# A helical minibinder against an actinomycete SH3 domain-containing protein

The site on this SH3 domain-containing protein from Actinomycetes poses a mixed chemical problem. Greasy side chains lie among aspartates and glycines, so a binder must cover nonpolar surface without stranding charges or backbone groups that would otherwise bond to water. Every structure and binding outcome here comes from computational prediction, and none from an assay.

Target sequence: MAGSRVSRKVLRTVGMSLAAVGLAAGANLVTATAGSAAAAISCSGWGHSNKDAGEGYSKGTYALKTGPYAACGNVGGGQTYSGTHLYYHCYVINDYGNSWTYARIDGSSAAGWFSDDNLDDGGALAPC

Starting binder, 93 residues: DVEKKRKALVKEMLEFVLEELRKEEDLPPKDRAEMITAMKKLLNEILTTDMTSEEAEEKFEEKFGPFEDKVTKSFMDEITKEFKELLEKLEKL

The predicted pose of the binder on its target:
């Protein structure tokens, strides 16, 4: 079960993809608990290592994240702007199929996950 | 210097692929992940090994040919064109 829909690039009708799911255990609100909400996202526990995997520049105002998803929290001191220089360590692919680079801001100890879409060169080439 | 220019060209190709993949709205996450991984691996091999342009083209076809039925023809045409242009630019360095 996958959801897709939305936009429509092309009017291809069909293969709408949708994400489904867990399985229905009757959740009361709290049981459903957060657990249900975290079906595909984990903001911690992603391994990384400094593979000296290159460097690049942020395309704009973004933040280093605690995990490789936009919904994860911001790393302190991890704000970027257009042209902020980053040193790359390695990349992962998240559960949505999007690649994220673990990187450190030049001149700072701030390090975290950054969407490859927001890097001027597509991010690290070496996997974590 | 030459190595810096090679890295820049490879990174331009990677950024282009990521941009074009975002336009493939019907591509399942697993297939998207496979294509990103394959492209990053191939580009890294181009930078770190003694691969000829002929070998690189063969590997590109081997790795991306199977996706022809999973992406639009426009995507395959654009990515193939840009990859061949990358190889031409790398040869001129």
């Amino acid at each position: 079960m996958a959801g897709s829909r939305v936009s429509r690039k092309v009017l291809r009708t069909v293969g709408m993809s949708l994400a489904a799911v867990g399985l229905a255990a009757g959740a009361n609100l709290v049981t459903a608990t957060a657990g249900s909400a975290a079906a595909a996202i984990s903001c911690s526990g992603w391994g990384h290592s400094n593979k000296d995997a290159g460097e690049g520049y942020s395309k704009g105002t973004y933040a280093l994240k605690t995990g490789p998803y936009a919904a994860c929290g911001n790393v302190g001191g991890g704000q970027t702007y257009s042209g902020t220089h980053l040193y790359y360590h390695c990349y992962v692919i998240n559960d949505y199929g999007n690649s994220w680079t673990y990187a450190r801001i030049d001149g700072s100890s701030a390090a975290g996950w950054f969407s490859d879409d927001n890097l001027d060169d597509g991010g690290a080439l070496a996997p974590c | 210097d030459v190595e810096k220019k090679r890295k820049a060209l490879v990174k331009e190709m990677l950024e282009f692929v990521l941009e074009e993949l975002r336009k493939e709205e019907d591509l399942p996450p697993k297939d998207r992940a496979e294509m990103i991984t394959a492209m990053k691996k191939l580009l890294n091999e181009i930078l770190t090994t003694d691969m000829t342009s002929e070998e690189a083209e063969e590997k590109f076809e081997e790795k991306f040919g199977p996706f022809e039925d999973k992406v639009t023809k426009s995507f395959m045409d654009e990515i193939t064109k840009e990859f061949k242009e990358l190889l031409e630019k790398l040869e001129k360095l």

The binder faces the target with helices 1 and 2. Each mutant is compared with the parent sequence, meaning the best design up to that point.

## Helix 4 and the face of helix 2

Q: Is the K84E mutant predicted to outperform the parent sequence?

A: No, it is predicted to do far worse. Binder position 84, on helix 4, makes no lasting contact with the target as either lysine or glutamate, yet the binder docks differently. The contacts do not explain the loss.

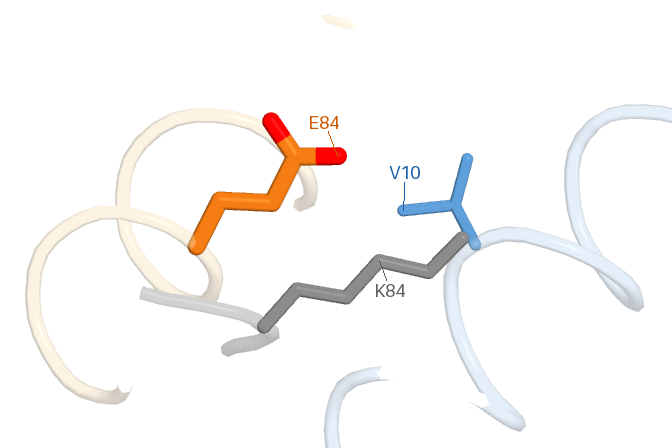
K84E with target V10, the old binder overlaid on the new pose; in the close-ups, old side chains are gray, new ones orange and target residues blue. Dashes in these pictures mark polar contacts in a single prediction; some don't hold up in repeat predictions, and the text doesn't count them.

Q: Suppose K40I is introduced. Is binding predicted to drop?

A: Yes, steeply. Binder K40, on helix 2, lies against target Y91 and L125, forms a salt bridge with D116, and hydrogen-bonds to the backbone of G122 and A124. With isoleucine, no reliable docking emerges. The likely reason is that a hydrocarbon can mimic lysine's greasy stem but cannot replace its charged, hydrogen-bonding tip.

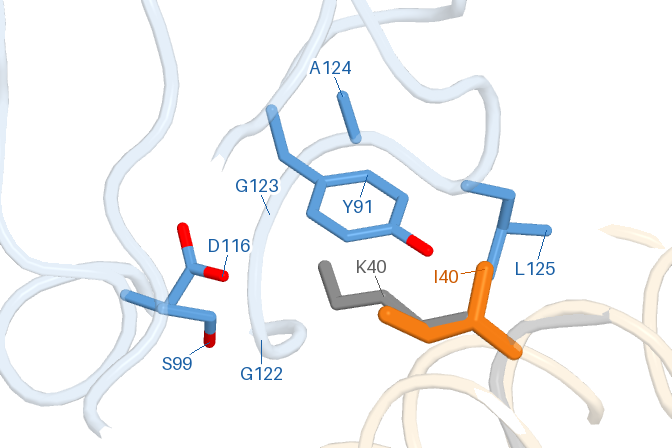
K40I overlaid on the parent's pose, with target Y91, D116, G122, A124 and L125.

Q: In brief, what is the predicted consequence of A33T for binding?

A: A large decline. Binder A33, on helix 2, rests on target I93. Threonine keeps that contact, but the binder shifts. Even though this moves binder R22 away from the like charge of target K59, the mutant suffers, perhaps because a branched side chain needs more room than I93 leaves.

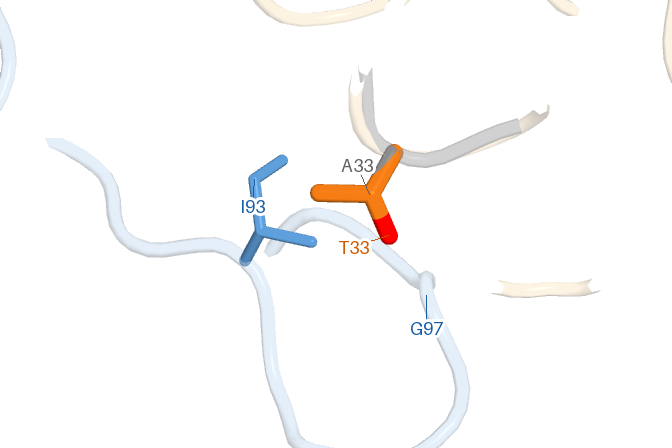
A33T with target I93 and G97, the old binder overlaid on the new pose.

Q: What is R32K likely to do to binding?

A: Likely diminish it greatly. Binder R32, on helix 2, lies over target G97. Lysine does too, and adds a hydrogen bond to N98. However, the pose moves, and on helix 1 binder K11 loses its hydrogen bond to the target's G123 backbone while R22 stops packing against target D117. The local gain seems to be outweighed by losses elsewhere.

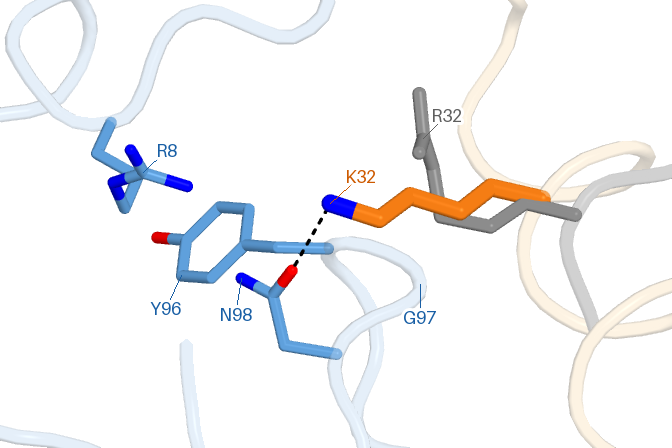
R32K with target Y96, G97 and N98.

## The acidic loop, the strands and the binder's outer surface

Q: Is E15R+G65A+E78A expected to outperform the parent sequence?

A: Yes, it is predicted to bind better, and it becomes the parent sequence. Binder E15, on helix 1, forms a salt bridge with target K59 but also presses against the like-charged D121. R15 gives up the bridge and, in an adjusted pose, just brushes target D120 and D121, where a positive charge is plausibly more welcome.

Binder positions 65 (helix 3) and 78 (helix 4) have no persistent target contact before or after, though alanine generally favors a helix. No edit is tested alone, so the credit cannot be divided.

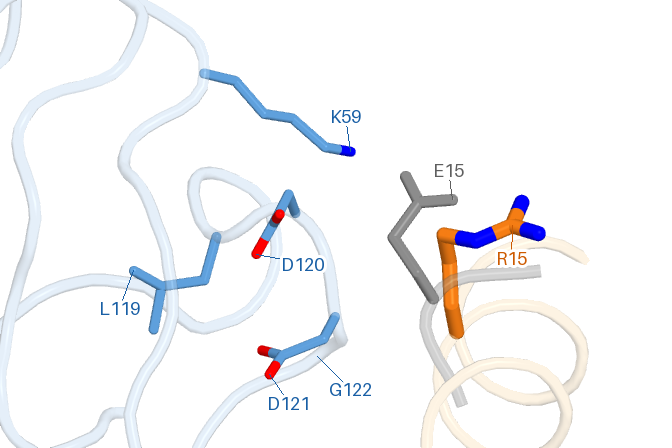
E15R with target K59, D120 and D121.

Q: If I36Y is introduced, is binding predicted to fall?

A: Yes, by a wide margin. Binder I36, on helix 2, sits against the target's strand residues I93 and S99. The tyrosine mutant finds no dependable pose, which suggests that a long, rigid ring does not fit where the compact isoleucine does.

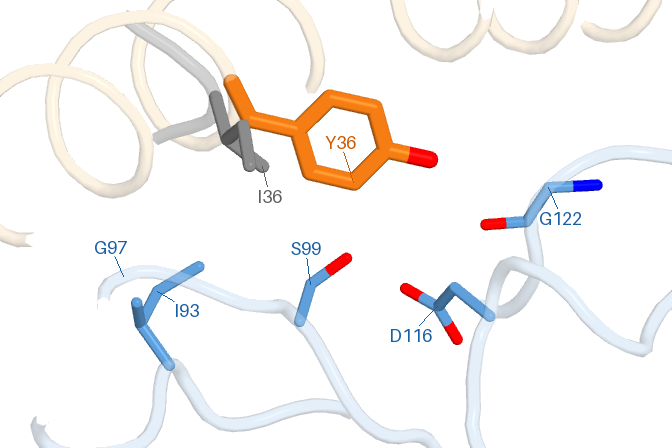
I36Y overlaid on the parent's pose, with target I93, G97 and S99.

Q: How would you sum up the predicted effect of E25G?

A: Essentially none. Binder position 25 lies in the loop between helices 1 and 2, and neither residue holds on to the target. The pose moves, but there is no direct contact to lose. The parent keeps E25.

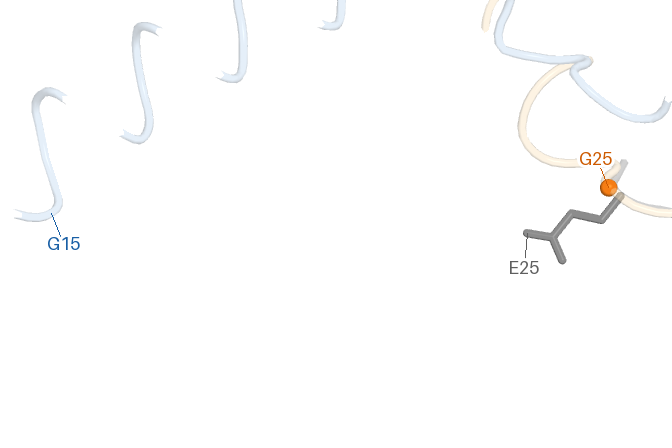
E25G with target G15.

Q: What is K11R expected to do to binding?

A: Weaken it greatly, according to the prediction. Binder K11, on helix 1, packs against target D121 and pairs with its charge. Arginine does both as well, in a shifted pose. These contacts leave the loss unexplained, but keeping the charge is evidently not enough.

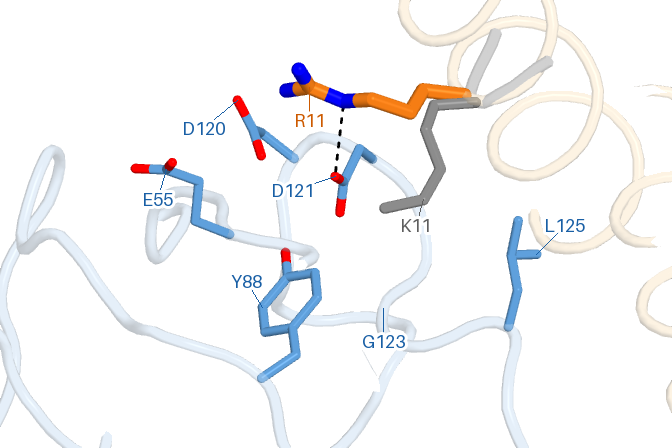
K11R with target D120, D121, G123 and L125.

## Helix 2 and its neighbors across the site

Q: Does the prediction put K40P ahead of the parent sequence?

A: No, far behind, and the binder cannot be placed with confidence. Proline offers nothing to replace binder K40's bonds to target D116 and the G122 and A124 backbone. It also lacks the backbone NH that a helix needs, so it may distort helix 2 as well.

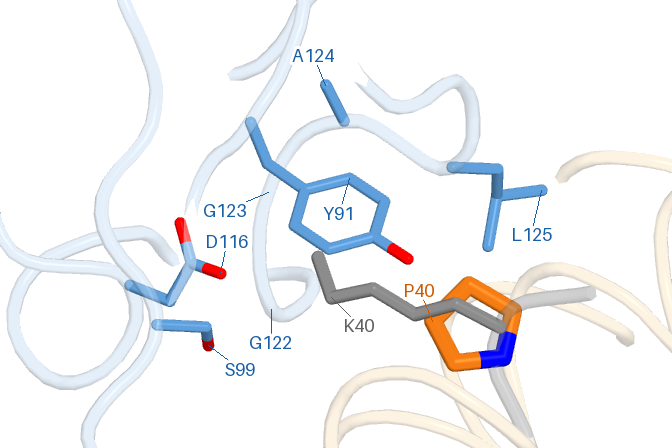
K40P overlaid on the parent's pose, with target Y91, D116, G122 and A124.

Q: Assume A33H is made. Is binding predicted to drop?

A: Yes, sharply. Histidine still touches target I93, as alanine does, but the binder shifts and its R22 loses the salt bridge to target D117. As with threonine, added bulk probably pushes the binder out of position.

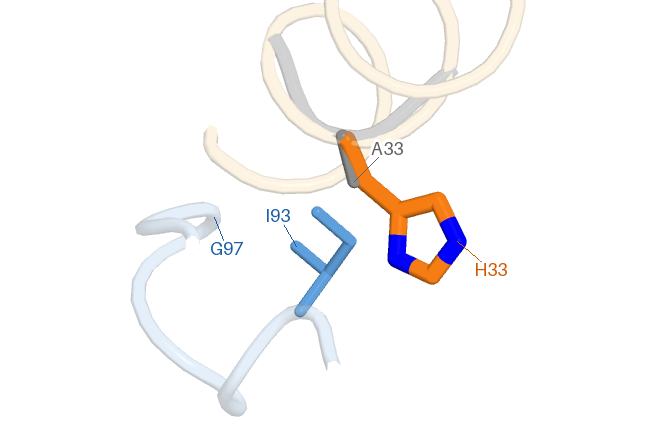
A33H with target I93 and G97.

Q: What is the predicted result of K11L+L18E+P29F?

A: A steep decline, with no convincing pose. On helix 1, K11L removes the charge that pairs with target D121, and L18E puts an acid where leucine covers target G122, in an already acidic region. On helix 2, P29F swaps the small ring that meets target Y96 for a large one. Any of these could be responsible.

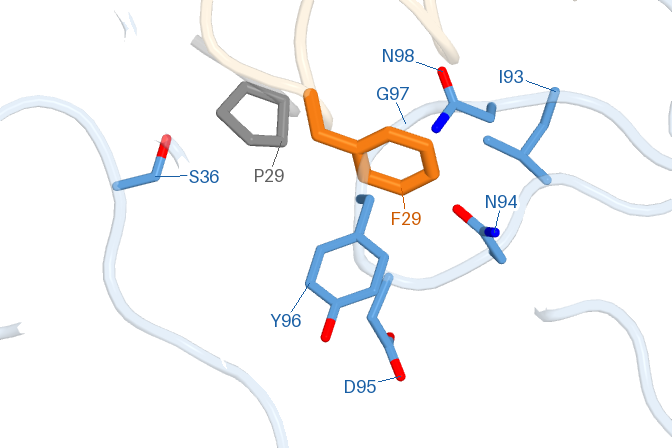
P29F overlaid on the parent's pose, with target I93, D95, Y96 and G97.

Q: What is E25K+P29K+K40I likely to do to binding?

A: Likely reduce it severely, and again the docking is uncertain. Binder E25 has no regular contact to lose, but P29K replaces the proline against target Y96, and K40I removes the bonds to target D116 and the nearby backbone. K40I alone does similar damage in the starting design, so this says little about the two new lysines.

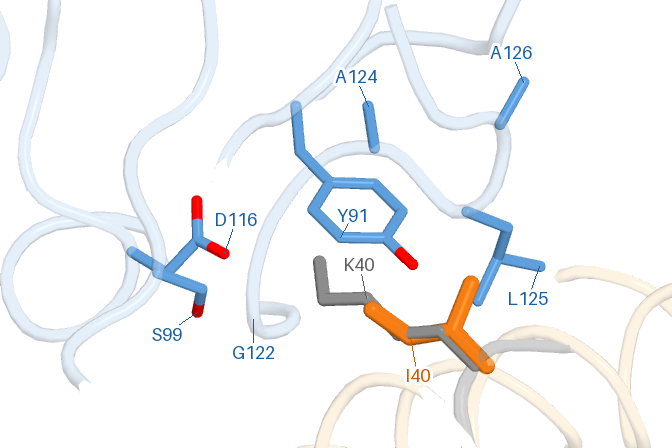
K40I overlaid on the parent's pose, with target Y91, D116, L125 and A126.

Q: Is R22Q+D26N+I36E predicted to beat the parent sequence?

A: No, it is predicted to fall far short. Binder R22, on helix 1, forms a salt bridge with target D117 and a hydrogen bond to N98, and glutamine keeps neither. Loop position 26 has no stable contact either way. Where binder I36 packs against target I93 and S99, glutamate only grazes them and G97.

In the shifted pose, binder K40 gains a hydrogen bond to target S99, but binder L18, P29 and R32 come away from target G122, Y96 and G97, respectively. The lost charge pair and the acid beside greasy I93 are both plausible causes.

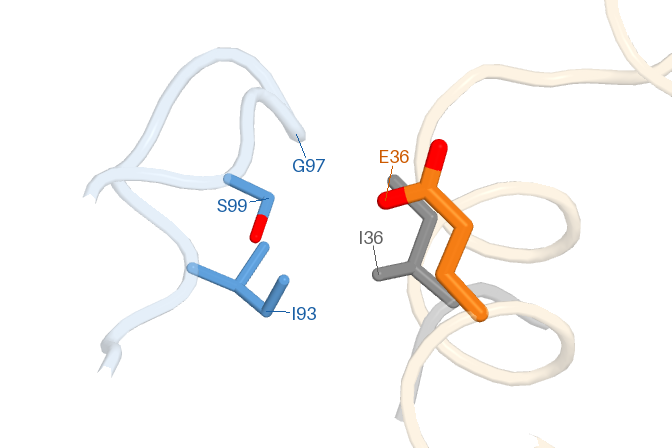
I36E with target I93, G97 and S99.

Q: With A33I in place, is binding expected to drop?

A: Yes, a large drop is predicted. Isoleucine keeps alanine's contact with target I93, but the pose moves and binder P29 leaves target Y96. Since a greasy replacement fares poorly just as the polar ones do, size looks like the constraint at position 33.

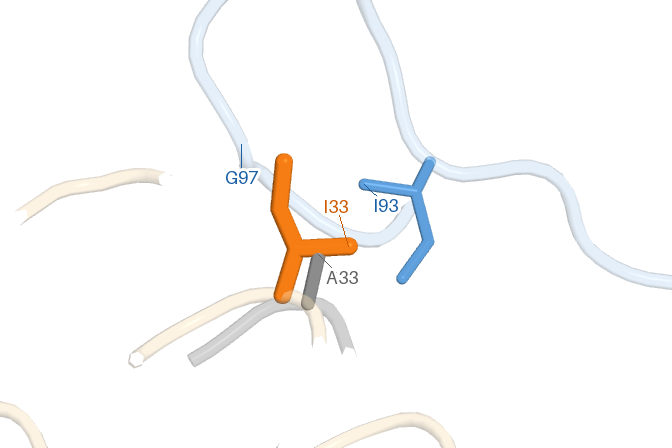
A33I with target I93 and G97.

Q: Briefly, what is the predicted consequence of L18Q+D26E+K40M?

A: A major decline, without a trustworthy pose. L18Q makes the binder's cover over target G122 polar, while D26E alters a loop residue with no lasting contact in the parent. Methionine at 40 resembles lysine's flexible stem but cannot form the salt bridge with target D116. That fits the other K40 mutants, though it is not isolated here.

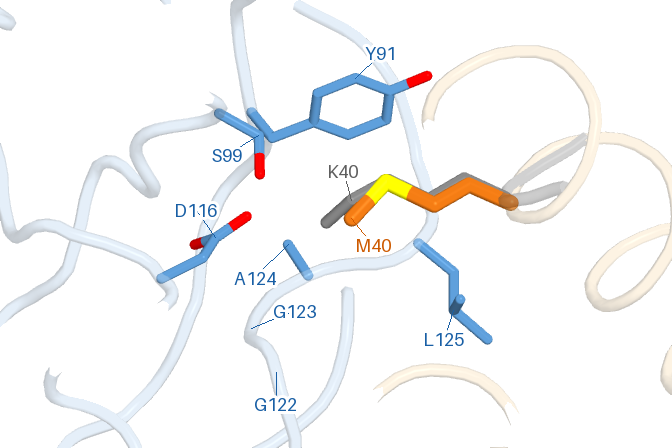
K40M overlaid on the parent's pose, with target Y91, D116, G122 and A124.

## The rim of the site and the surface around target L125

Q: What is K7R likely to do to binding?

A: Likely enhance it, and this mutant becomes the parent sequence. Binder K7, early in helix 1, makes no sustained contact with the target. With the pose adjusted, arginine lightly touches target D52 and G54. Its longer reach toward an aspartate may help, although such faint contact is only a tentative explanation.

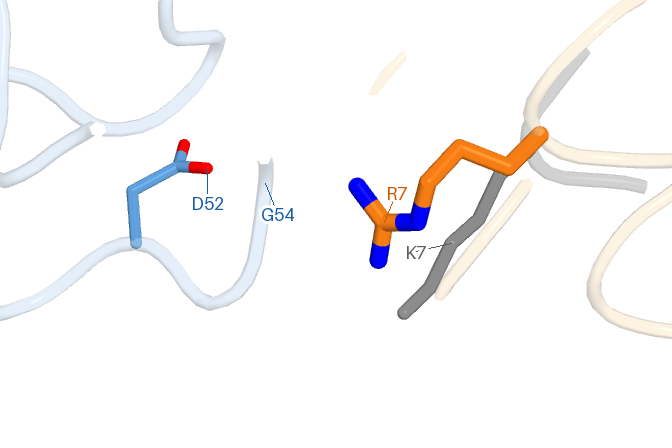
K7R with target D52 and G54.

Q: Is P29L predicted to outperform the parent sequence?

A: No, it is predicted to do much worse. Leucine, like proline, meets target Y96, but the binder shifts. Binder L43 gains contact with target L125, while binder R32 and A33 lose target G97 and I93. Proline's compact ring may be what lets this end of helix 2 sit close.

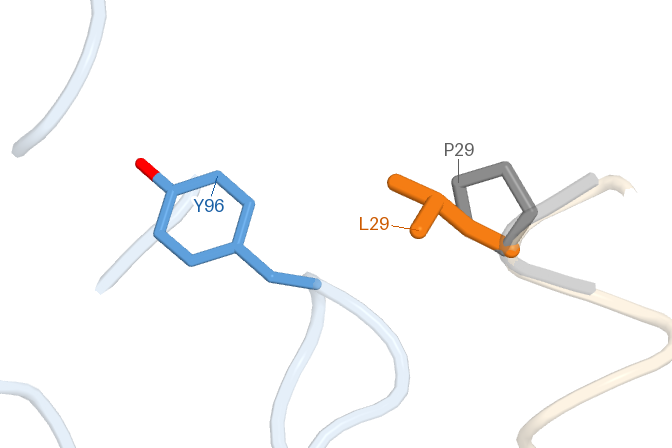
P29L with target Y96, the old binder overlaid on the new pose.

Q: Suppose N44L is introduced. Is binding predicted to drop?

A: No, it is predicted to rise, and the edit joins the parent sequence. Binder N44, on helix 2, lies against target L125. In a shifted pose, leucine covers both L125 and A126. These side chains are nonpolar, so a hydrocarbon probably suits them better than an amide does.

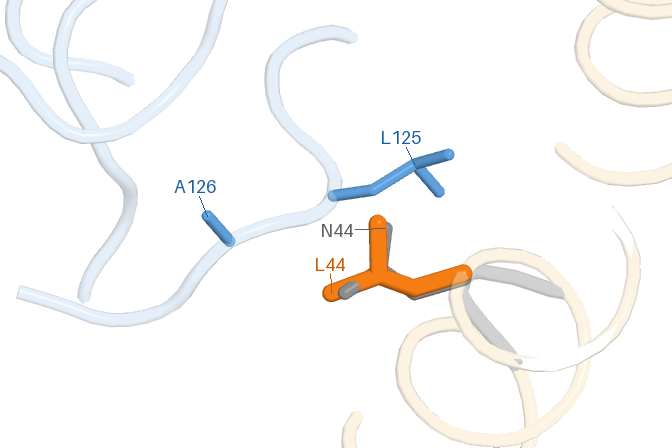
N44L with target L125 and A126, the old binder overlaid on the new pose.

Q: In short, what is the predicted effect of K40L?

A: A large decline, with no well-defined docking. Binder K40 also touches target L125, along with Y91, but it additionally bonds to D116 and the G122 and A124 backbone. Leucine cannot make those bonds, which probably explains why it suits position 44 and not position 40, one helical turn away.

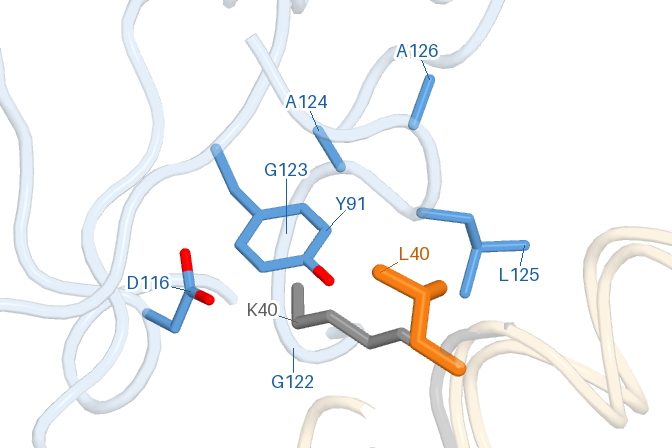
K40L overlaid on the parent's pose, with target Y91, D116, G122, A124 and L125.

## What the target wants from a binder

The best design overall carries K7R+E15R+N44L+G65A+E78A. It is predicted to bind far better than the starting design, with a confidently modelled interface.

Final sequence: DVEKKRRALVKEMLRFVLEELRKEEDLPPKDRAEMITAMKKLLLEILTTDMTSEEAEEKFEEKFAPFEDKVTKSFMDAITKEFKELLEKLEKL

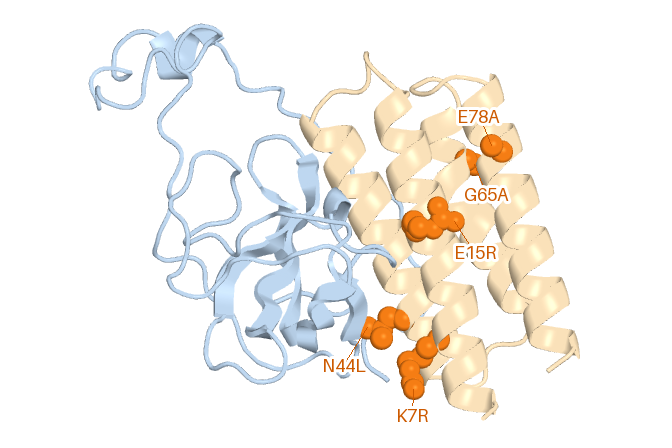
The whole final complex, with the target pale blue, the binder pale orange and side chains that differ from the start as orange spheres.

The predictions favor lysine at binder position 40, its stem against target Y91 and L125 and its tip bonded to D116 and the G122 and A124 backbone. The rest of helix 2 needs a close fit: P29 on target Y96, R32 on G97, a small A33 on I93, and a compact, greasy I36 on I93 and S99. Farther along, binder L43 and L44 cover target L125, with L44 reaching A126.

On helix 1, the predictions favor positive charge facing the target's aspartates, with binder K11 paired to D121 and R22 to D117, while L14 and L18 cover target G122. Arginine is preferred to lysine at binder position 7, although it makes no firm contact in the final model. The support for R15, L18 and R22 is less direct, since those positions change only in combination with others.

The predictions argue against removing the charge at 40, adding bulk at 29, 33 or 36, and treating lysine and arginine as interchangeable at 11 or 32. Even a position away from the interface, such as 84, is not necessarily free to change.